# A nanobody interface on 7-carboxy-7-deazaguanine synthase

The surface that this nanobody covers on its target, 7-carboxy-7-deazaguanine synthase, consists mostly of loops, with contributions from helices and strands. It presents a mixture of aromatic rings, charged side chains and exposed backbone. Every structure and every verdict on binding here comes from computation, with no experimental measurement behind it.

Target sequence: MENKKFWSFSDSLLNDLCGLCGVVNVCYLALSKSQCTLQLAGCNFSCKGCFSSARAGAGRDVSVEDIVECMPLGRRVLIAGGEPTLQVRELLELLSLLRGRCVILSTNGYFLSDRVVEGLFGSEVHLDLKAYTESIHREYTGRSNLPVLEAVERLHRYSVDFEVETVLIPGVVDSSEIERVAEFLSSISRDISLRIIRYVPVNGFSRRPTVEELEIAVALAERHLSYVTTSVEVRNHPVGGRVKIFF

Starting nanobody: QVQLQESGGGLVQAGGSLRLSCTTSGFIFDNAILSWFRQAPGEEREFVGAISWAGVVTYYADSVKGRFTISRDNAKNTFYLQMNSLKTEDTAVYYCAASGRKRTNGFRPEGYAYWGQGTQVTVSS

Predicted structure:
């Protein structure tokens, strides 16, 4: 094998590193006055009623450096999409380039290894725990929740600022399941934040829970956790997007 | 009521070492971030480094990486800043800080709910 390292400081190694380290598959970058939203393509879950998946298009390979250059300073950065951790190497590069900024990762938590979580230290995570009961989680998403449960423990142990989000879906993830989520979270710490999201129907899957159903879920979760909030707004991409860049 | 108290500041020659301590009292969330900041006259407070509550991860500003080490005694309410190979530009008031429940600002001062009074570190040439 040639001494590629000997020559690569000039040309070929730099090209190889740029090619290996610099490309992530992206649906779009949306810019608002306060936020940059990077929507990454691909997901490892097959969620029924997935709002993000219903809006996702085919992605395009874009260099990580080019993406960051399109993010005006002074705005917080939301990394979301299908599942950003599907592209772990590229995600870690993004996080490295974004150190010191206000970064939020929205993730289902399935691939939150120690190395990924270490890269999130000083950032914020919105973790989607779809259900605590494994059979419900598998039916809803197509995957086990065990890696997601382990991710909660890891995020807590690493002192990552995170909030667990769980969607209340009548007949699927009901108020008793929300209580089981809260019970699990409290076994780690009563101070973990749980946000209960009021489901917005997608593709005819289930119905929207009533405000009364949401209040019941909150009351059950508060038996176990000190910090429970809700979404009273339609769950949509929170970016009121003035500009979208489809690379 | 949460209180943080720094100790161990003083005068040291360039190339020398110094160890700061921060003793905490009162309630702090069991997943808080514990950090050191510093402020030279006329400058903004600058992040130095952070350690997770459990002590399993640390992060340092580039200007101190490799020279400074943060540690925590898990059995005590104390965390430390070991400063080695000190330079005159390390001269500042050093503050310990602990995050509140929300820590969303990339190690910025706004993400820290509790602050010590500060201890002076002076590095002479």
């Amino acid at each position: 094998m040639e001494n590629k390292k000997f020559w690569s400081f000039s040309d070929s190694l730099l090209n190889d590193l740029c090619g290996l380290c610099g490309v992530v598959n992206v649906c779009y970058l949306a810019l608002s006055k306060s936020q940059c939203t990077l929507q990454l393509a691909g997901c490892n879950f097959s969620c029924k009623g997935c709002f993000s998946s219903a809006r996702a298009g085919a992605g395009r390979d874009v260099s990580v450096e080019d993406i960051v250059e399109c993010m005006p300073l002074g705005r917080r950065v939301l990394i979301a999409g299908g599942e950003p951790t599907l592209q772990v190497r590229e995600l870690l590069e993004l996080l490295s380039l974004l150190r010191g900024r206000c970064v939020i990762l929205s993730t289902n938590g399935y691939f939150l290894s120690d190395r990924v979580v270490e890269g999130l230290f000083g950032s914020e995570v919105h973790l989607d725990l779809k259900a605590y009961t494994e059979s419900i989680h598998r039916e809803y998403t197509g995957r086990s929740n065990l890696p997601v449960l382990e991710a909660v423990e890891r995020l807590h142990r690493y002192s990552v600022d995170f909030e667990v989000e769980t969607v209340l879906i009548p007949g699927v993830v009901d108020s008793s399941e929300i209580e089981r989520v809260a019970e699990f979270l409290s076994s780690i710490s009563r101070d973990i934040s749980l946000r209960i999201i009021r489901y917005v129907p997608v593709n005819g899957f289930s119905r929207r829970p009533t405000v009364e159903e949401l209040e019941i879920a909150v009351a059950l979760a508060e038996r176990h956790l000190s910090y429970v909030t809700t979404s009273v707004e339609v769950r949509n991409h929170p970016v009121g997007g003035r500009v979208k860049i489809f690379f | 009521q949460v209180q943080l108290q720094e100790s161990g500041g003083g005068l040291v020659q360039a190339g020398g070492s110094l160890r700061l301590s921060c003793t905490t009292s009162g309630f702090i969330f069991d997943n808080a971030i514990l950090s050191w900041f510093r402020q030279a006259p006329g400058e903004e407070r600058e992040f130095v480094g952070a350690i997770s509550w459990a002590g399993v991860v640390t992060y340092y500003a580039d200007s101190v990486k490799g020279r400074f080490t943060i540690s925590r005694d898990n059995a005590k309410n104390t965390f430390y800043l070991q400063m080695n190979s000190l330079k005159t530009e390390d001269t500042a008031v050093y503050y310990c800080a602990a995050s509140g429940r929300k820590r969303t600002n990339g190690f910025r001062p706004e993400g820290y709910a509790y602050w010590g009074q500060g201890t002076q570190v002076t590095v002479s040439s």

Residues are numbered sequentially along each chain, not by an antibody scheme. Each design is made from, and compared with, the best one so far, called the reference. Initially this is the starting nanobody.

## The target's Phe121 and the stretch around Ser159

The first design combines two binder mutations, serine 52 to glycine in CDR2 and arginine 103 to lysine in CDR3. Ser52 rests against the target's Phe121 and Tyr158, while Arg103 lies along Asp161 and hydrogen-bonds to the backbone of Ser159 and Val160. The pair is strongly disfavored by the calculation. No reliable binding geometry emerges, so neither mutation can be singled out.

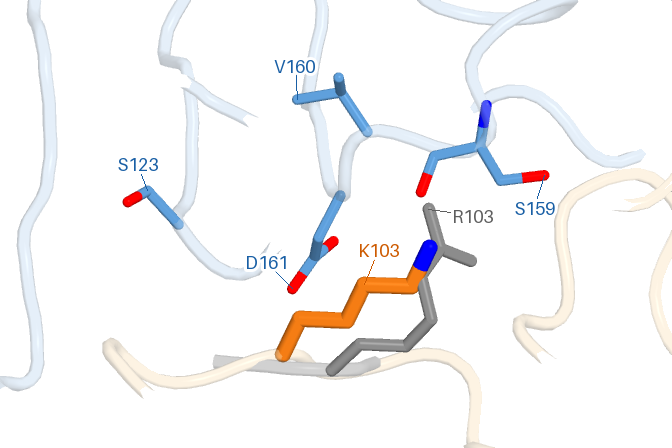
Arginine 103 to lysine, overlaid on the reference pose, with the old side chain gray, the new one orange, and target Ser123, Ser159, Val160 and Asp161 blue. Each close-up shows one of several predicted models, with close polar atoms joined by dashes; only those that persist from model to model count as bonds in the text.

In CDR1, isoleucine 33 to valine shortens a side chain that contacts the target's Phe121. Predicted affinity rises sharply, and this design becomes the reference. Val33 still meets the ring, and the binder's Asp30 gains a hydrogen bond to target His156. Removing one carbon may let the loop settle more comfortably while preserving the hydrophobic contact.

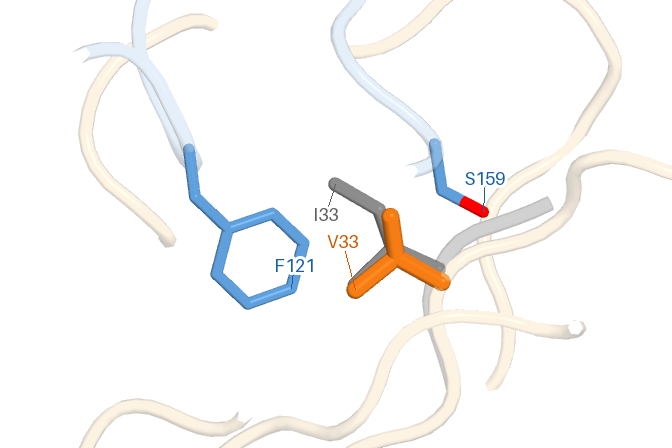
Isoleucine 33 to valine, beside target Phe121 and Ser159.

Valine 57 to tyrosine enlarges a CDR2 residue nestled among the target's Glu118, Phe121 and Tyr158. The result is a large predicted loss. Tyr57 touches the same partners, but the binder's Asn31 no longer rests on target His156. The ring probably needs more room than the site offers, shifting the binder.

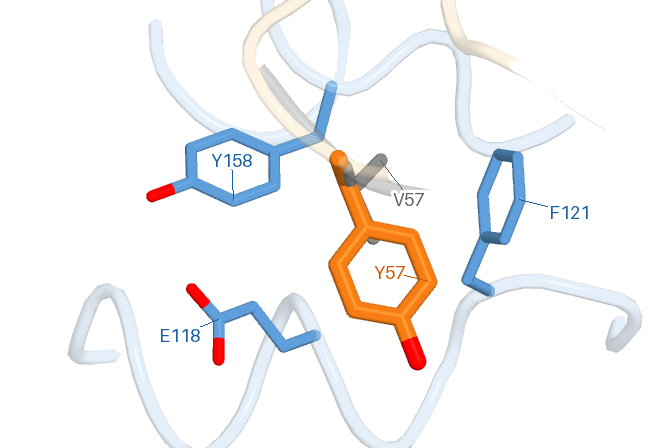
Valine 57 to tyrosine, with target Glu118, Phe121 and Tyr158.

The next design pairs aspartate 30 to glutamine in CDR1 with alanine 54 to valine in CDR2. Asp30 hydrogen-bonds to the target's His156, and Ala54 only grazes Arg157. Predicted affinity is much lower, and the binder cannot be placed with confidence. A disturbed hydrogen bond or added bulk could be responsible, but this design cannot separate them.

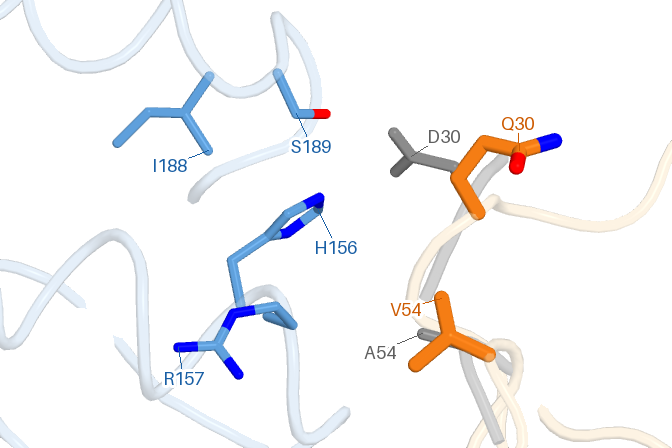
Aspartate 30 to glutamine and alanine 54 to valine, with target His156, Arg157, Ile188 and Ser189.

Serine 52 to arginine puts a long, positive side chain where a small one meets the target's Phe121 and Tyr158. This mutation is expected to reduce affinity. The binder adopts a different pose, with Arg52 against target Glu215 and Ala219 and in a salt bridge with Glu222. Arginine likely does not fit the original site, and the new salt bridge belongs to a less favorable arrangement.

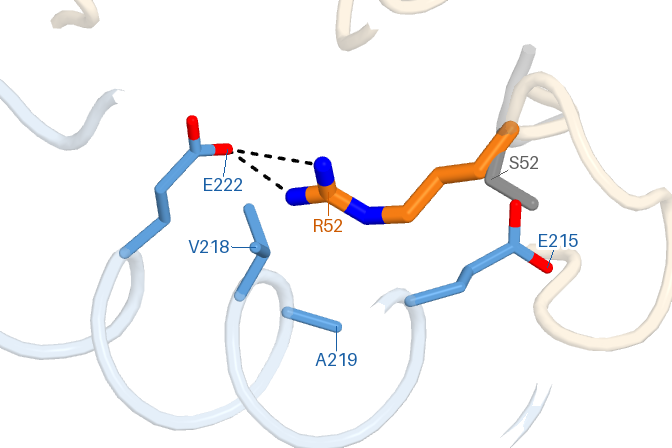
Serine 52 to arginine, with the reference binder overlaid on the new pose near target Glu215, Val218, Ala219 and Glu222.

## The target's Asp191 and Tyr227, and the Phe121 and Ser159 loops

Phenylalanine 29 to arginine in CDR1 comes together with arginine 101 to valine in CDR3. Phe29 scarcely reaches the target's Asp191, whereas Arg101 hydrogen-bonds to that residue's backbone and to Ser193, and leans on Tyr227. The calculation favors the pair, and both mutations enter the reference. Arg29 now bonds to the Asp191 backbone, while Val101 keeps only the Tyr227 contact. Elsewhere, binder Arg103 meets target Glu124, and binder Thr104 forms hydrogen bonds with target Asp161. This comparison alone cannot assign the credit.

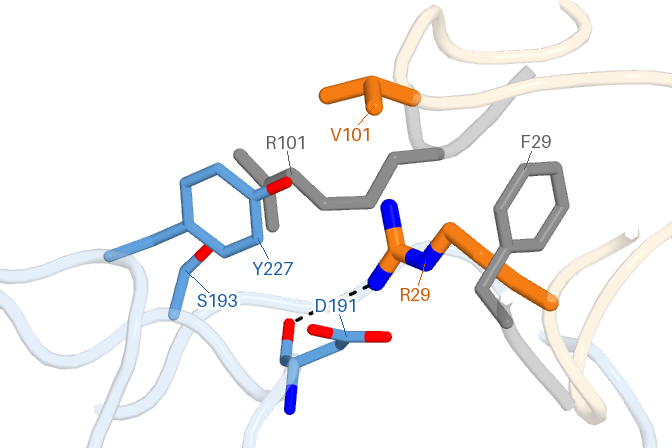
Phenylalanine 29 to arginine and arginine 101 to valine, with target Asp191, Ser193 and Tyr227.

Threonine 58 to arginine alters a CDR2 residue at the fringe of the target's Phe121. Predicted affinity is essentially unchanged, so the reference keeps threonine. Arg58 is just as peripheral, which may explain the tolerance, although binder Arg108 loses its hydrogen bond to the backbone of target Gly100.

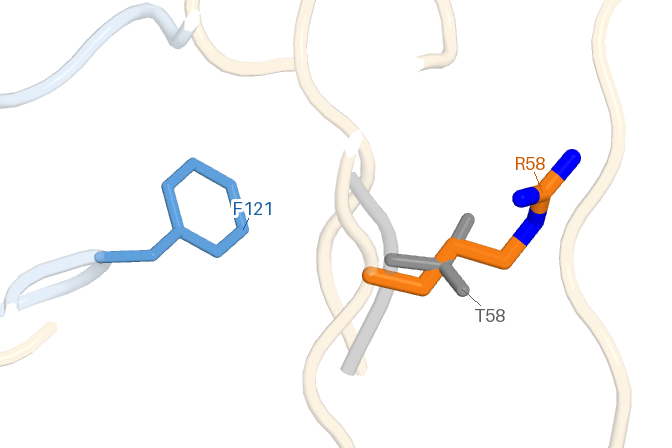
Threonine 58 to arginine, near target Phe121.

Also in CDR2, tryptophan 53 to leucine replaces a residue whose backbone hydrogen-bonds to the target's Ser159. Predicted affinity falls. Leu53 only brushes Ser159, and new contacts elsewhere do not compensate: a backbone hydrogen bond from binder Tyr60 to target Arg99, and a salt bridge from binder Arg103 to target Glu163. The large indole may help hold its own backbone in a bonding position.

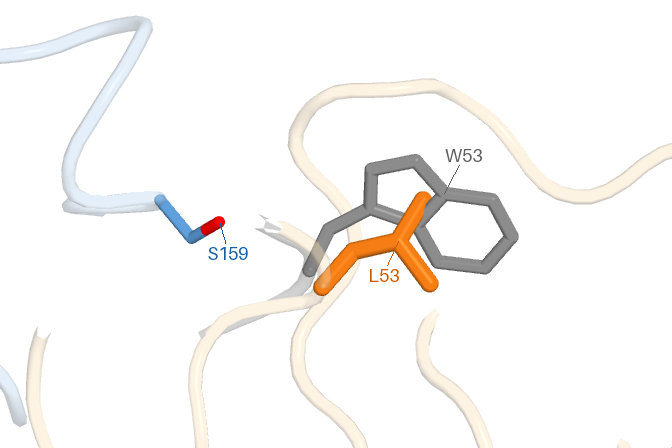
Tryptophan 53 to leucine, next to target Ser159.

Valine 33 to threonine swaps a methyl group for a hydroxyl in the CDR1 side chain lying against target Phe121. It is expected to reduce affinity greatly. Thr33 keeps that contact and adds a hydrogen bond to the target's Ser159 backbone, while binder Arg108 loses its bond to target Gly100. Burying a polar group beside the ring plausibly costs more than the new bond returns. Taken with isoleucine, this suggests that position 33 should be both compact and nonpolar.

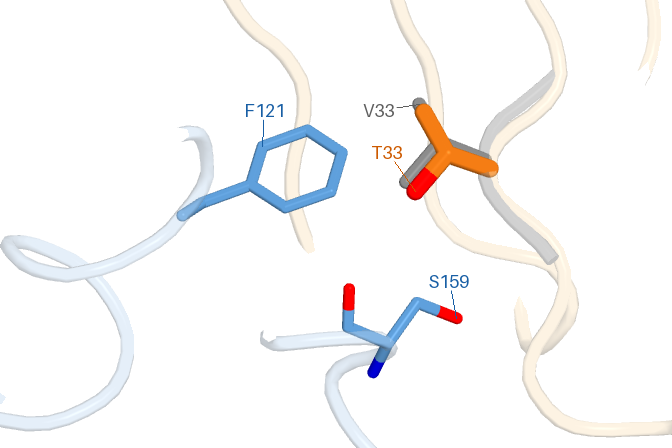
Valine 33 to threonine, with target Phe121 and Ser159.

Valine 101 to arginine returns the starting residue to a CDR3 position where valine touches only the target's Tyr227. This brings a predicted gain, and the design becomes the reference. Arg101 keeps that contact and recovers its hydrogen bonds to Ser193 and the Asp191 backbone, a likely advantage over valine's short hydrocarbon side chain.

The reference now differs from the earlier Val33 design only by Arg29, so the predicted benefit of the double mutation traces to position 29. How it helps is less clear, since Arg29 is not among the main contacts once Arg101 returns.

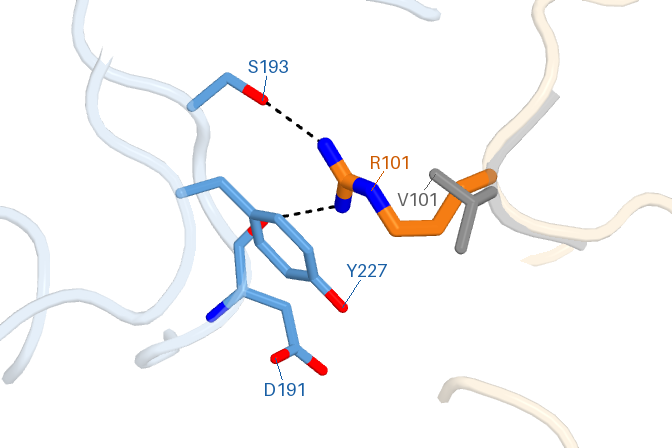
Valine 101 to arginine, with target Asp191, Ser193 and Tyr227.

## Backbone contacts and the CDR3 loop

Alanine 32 to serine adds a hydroxyl to a CDR1 residue that bonds to target Ser159 through its backbone. Predicted affinity holds about level, and the mutation is not kept. The hydrogen bond survives, though binder Val56 loses touch with target Arg157. Either small side chain seems able to support this backbone contact.

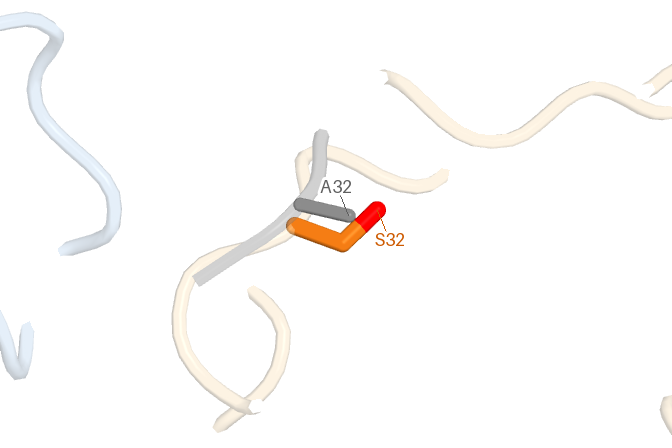
Alanine 32 to serine, with no target residue close enough to be drawn.

Phenylalanine 107 to tyrosine also adds a hydroxyl, here to a CDR3 ring lying over the target's Phe121 and Gly122. Predicted affinity falls steeply. Tyr107 retains both contacts and reaches target Arg99, but binder Thr104 loses a hydrogen bond to target Asp161, and the backbone bond between binder Gly106 and target Gly122 disappears. Accommodating the hydroxyl probably displaces the neighboring stretch of CDR3.

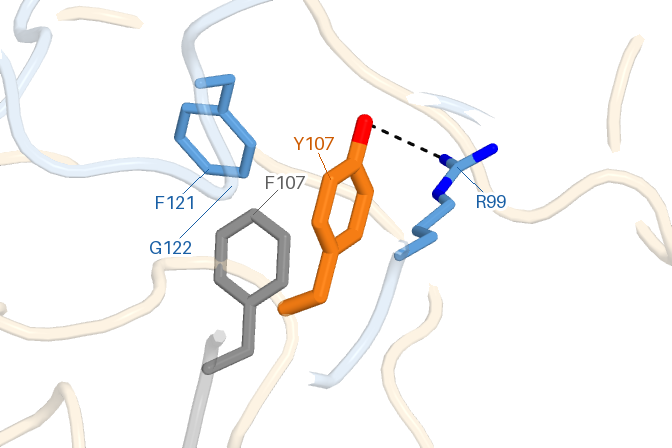
Phenylalanine 107 to tyrosine, with target Arg99, Phe121 and Gly122.

Arginine 103 to tyrosine replaces a CDR3 residue that lies against target Glu124 and Asp161 and forms a salt bridge with the former. The calculation shows no real preference, so arginine stays. Tyr103 touches both acids as well as target Phe162, hydrogen-bonding to that residue's backbone. These additions may offset losing the salt bridge and the contact between binder Val56 and target Arg157.

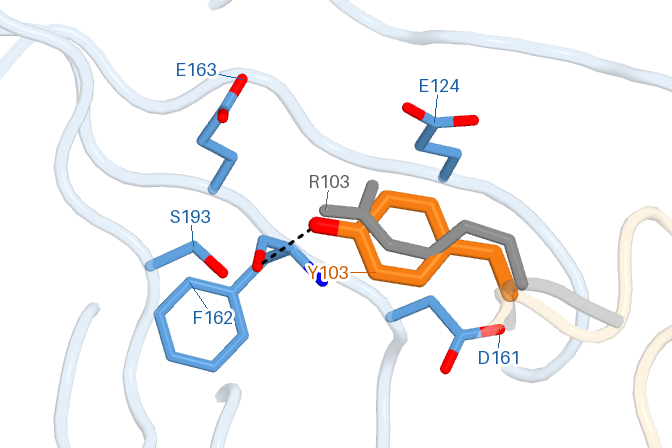
Arginine 103 to tyrosine, with target Glu124, Asp161, Phe162, Glu163 and Ser193.

## CDR2 against the target's Phe121 and Tyr158

Serine 52 to aspartate introduces a negative charge where serine meets the rings of target Phe121 and Tyr158. The predicted loss is large. Asp52 still touches both rings, but binder Ala32 loses its bond to target Ser159, and binder Val56 and Arg103 lose their packing against target Arg157 and Glu124, respectively. The target's Arg99 gains a hydrogen bond with binder Tyr60 and a salt bridge with Asp62, while coming close to the binder's like-charged Lys65. A carboxylate is probably poorly solvated beside these rings, and the interface shifts.

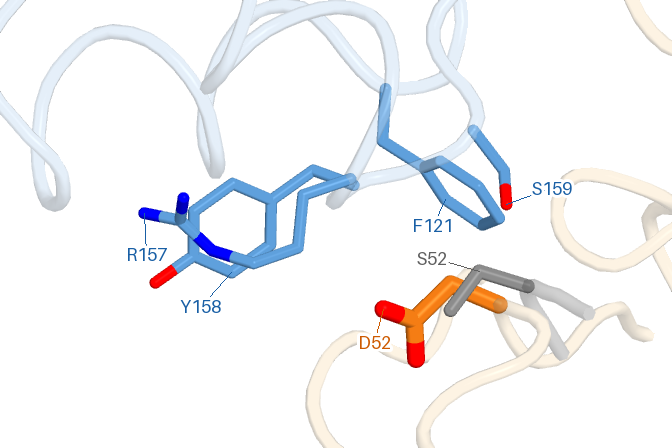
Serine 52 to aspartate, with target Phe121, Arg157, Tyr158 and Ser159.

Another design joins serine 52 to valine with arginine 101 to glutamine. Ser52 contacts the same aromatic pair, while Arg101 in CDR3 engages target Asp191, Ser193 and Tyr227. The calculation strongly disfavors the combination and yields no trustworthy pose. Branching at 52 and shorter reach at 101 are both plausible causes, but there are no dependable contacts to decide between them.

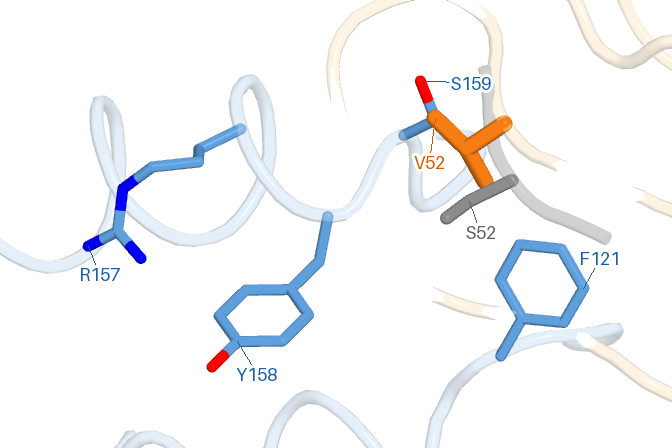
Serine 52 to valine, with target Phe121, Arg157, Tyr158 and Ser159.

Valine 57 to arginine lengthens and charges the side chain that sits against target Glu118, Phe121 and Tyr158. Predicted affinity is far lower, and the reference stands. Arg57 gives up Tyr158 and touches Glu118 and Phe121 without forming a salt bridge. Binder Arg103 trades its salt bridge with target Glu124 for a bond to the Ser159 backbone, binder Val56 leaves target Arg157, and binder Asp62 pairs with target Arg99. As with tyrosine, excess size likely disturbs the surrounding fit.

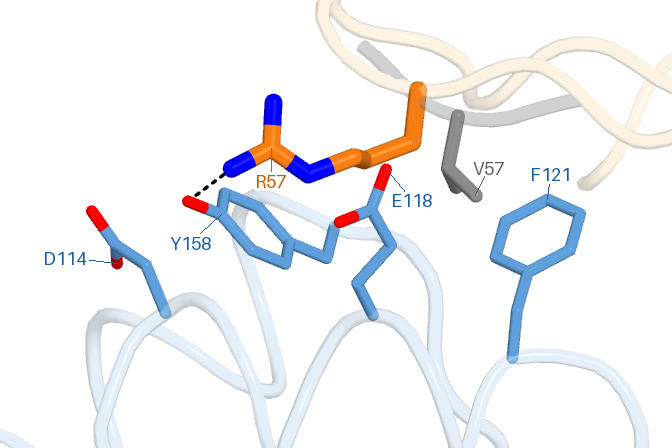
Valine 57 to arginine, with target Asp114, Glu118, Phe121 and Tyr158.

## The interface as a whole

The best design overall carries phenylalanine 29 to arginine and isoleucine 33 to valine. Its predicted affinity is much higher than that of the starting nanobody, and its interface is modelled with confidence.

Its sequence is: QVQLQESGGGLVQAGGSLRLSCTTSGFIRDNAVLSWFRQAPGEEREFVGAISWAGVVTYYADSVKGRFTISRDNAKNTFYLQMNSLKTEDTAVYYCAASGRKRTNGFRPEGYAYWGQGTQVTVSS

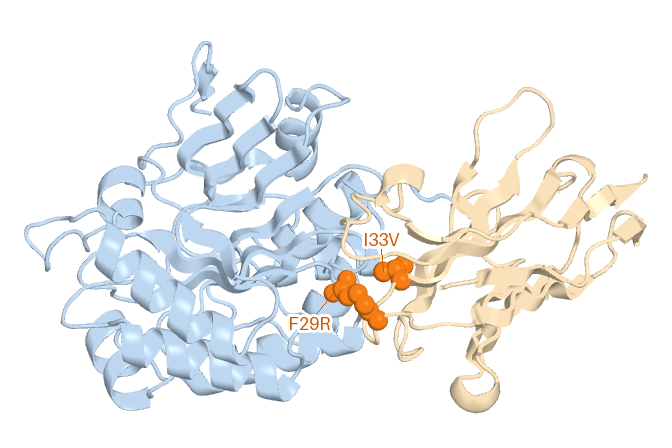
The whole final complex, with the target pale blue, the binder pale orange, and the side chains that differ from the start as orange spheres.

The predictions favor a close, uncharged fit around the target's Phe121 and Tyr158. On the binder, that means compact, nonpolar valines at 33 and 57, a small serine at 52, and phenylalanine at 107.

Around this core, they favor polar contacts from binder to target: Asp30 to His156, Arg101 to Asp191 and Ser193, and Thr104 to Asp161. The binder's backbone also bonds to target Ser159 at positions 31, 32 and 53, and to Gly122 at 106. Tryptophan is preferred to leucine at 53, and arginine to phenylalanine at 29. There is some freedom at binder positions 32, 58 and 103, which tolerate serine, arginine and tyrosine, respectively.

The predictions argue against charge at 52, bulk at 57, and a hydroxyl at 33 or 107. Near the target's Phe121, they favor a side chain that preserves the surrounding fit over one that simply adds a contact.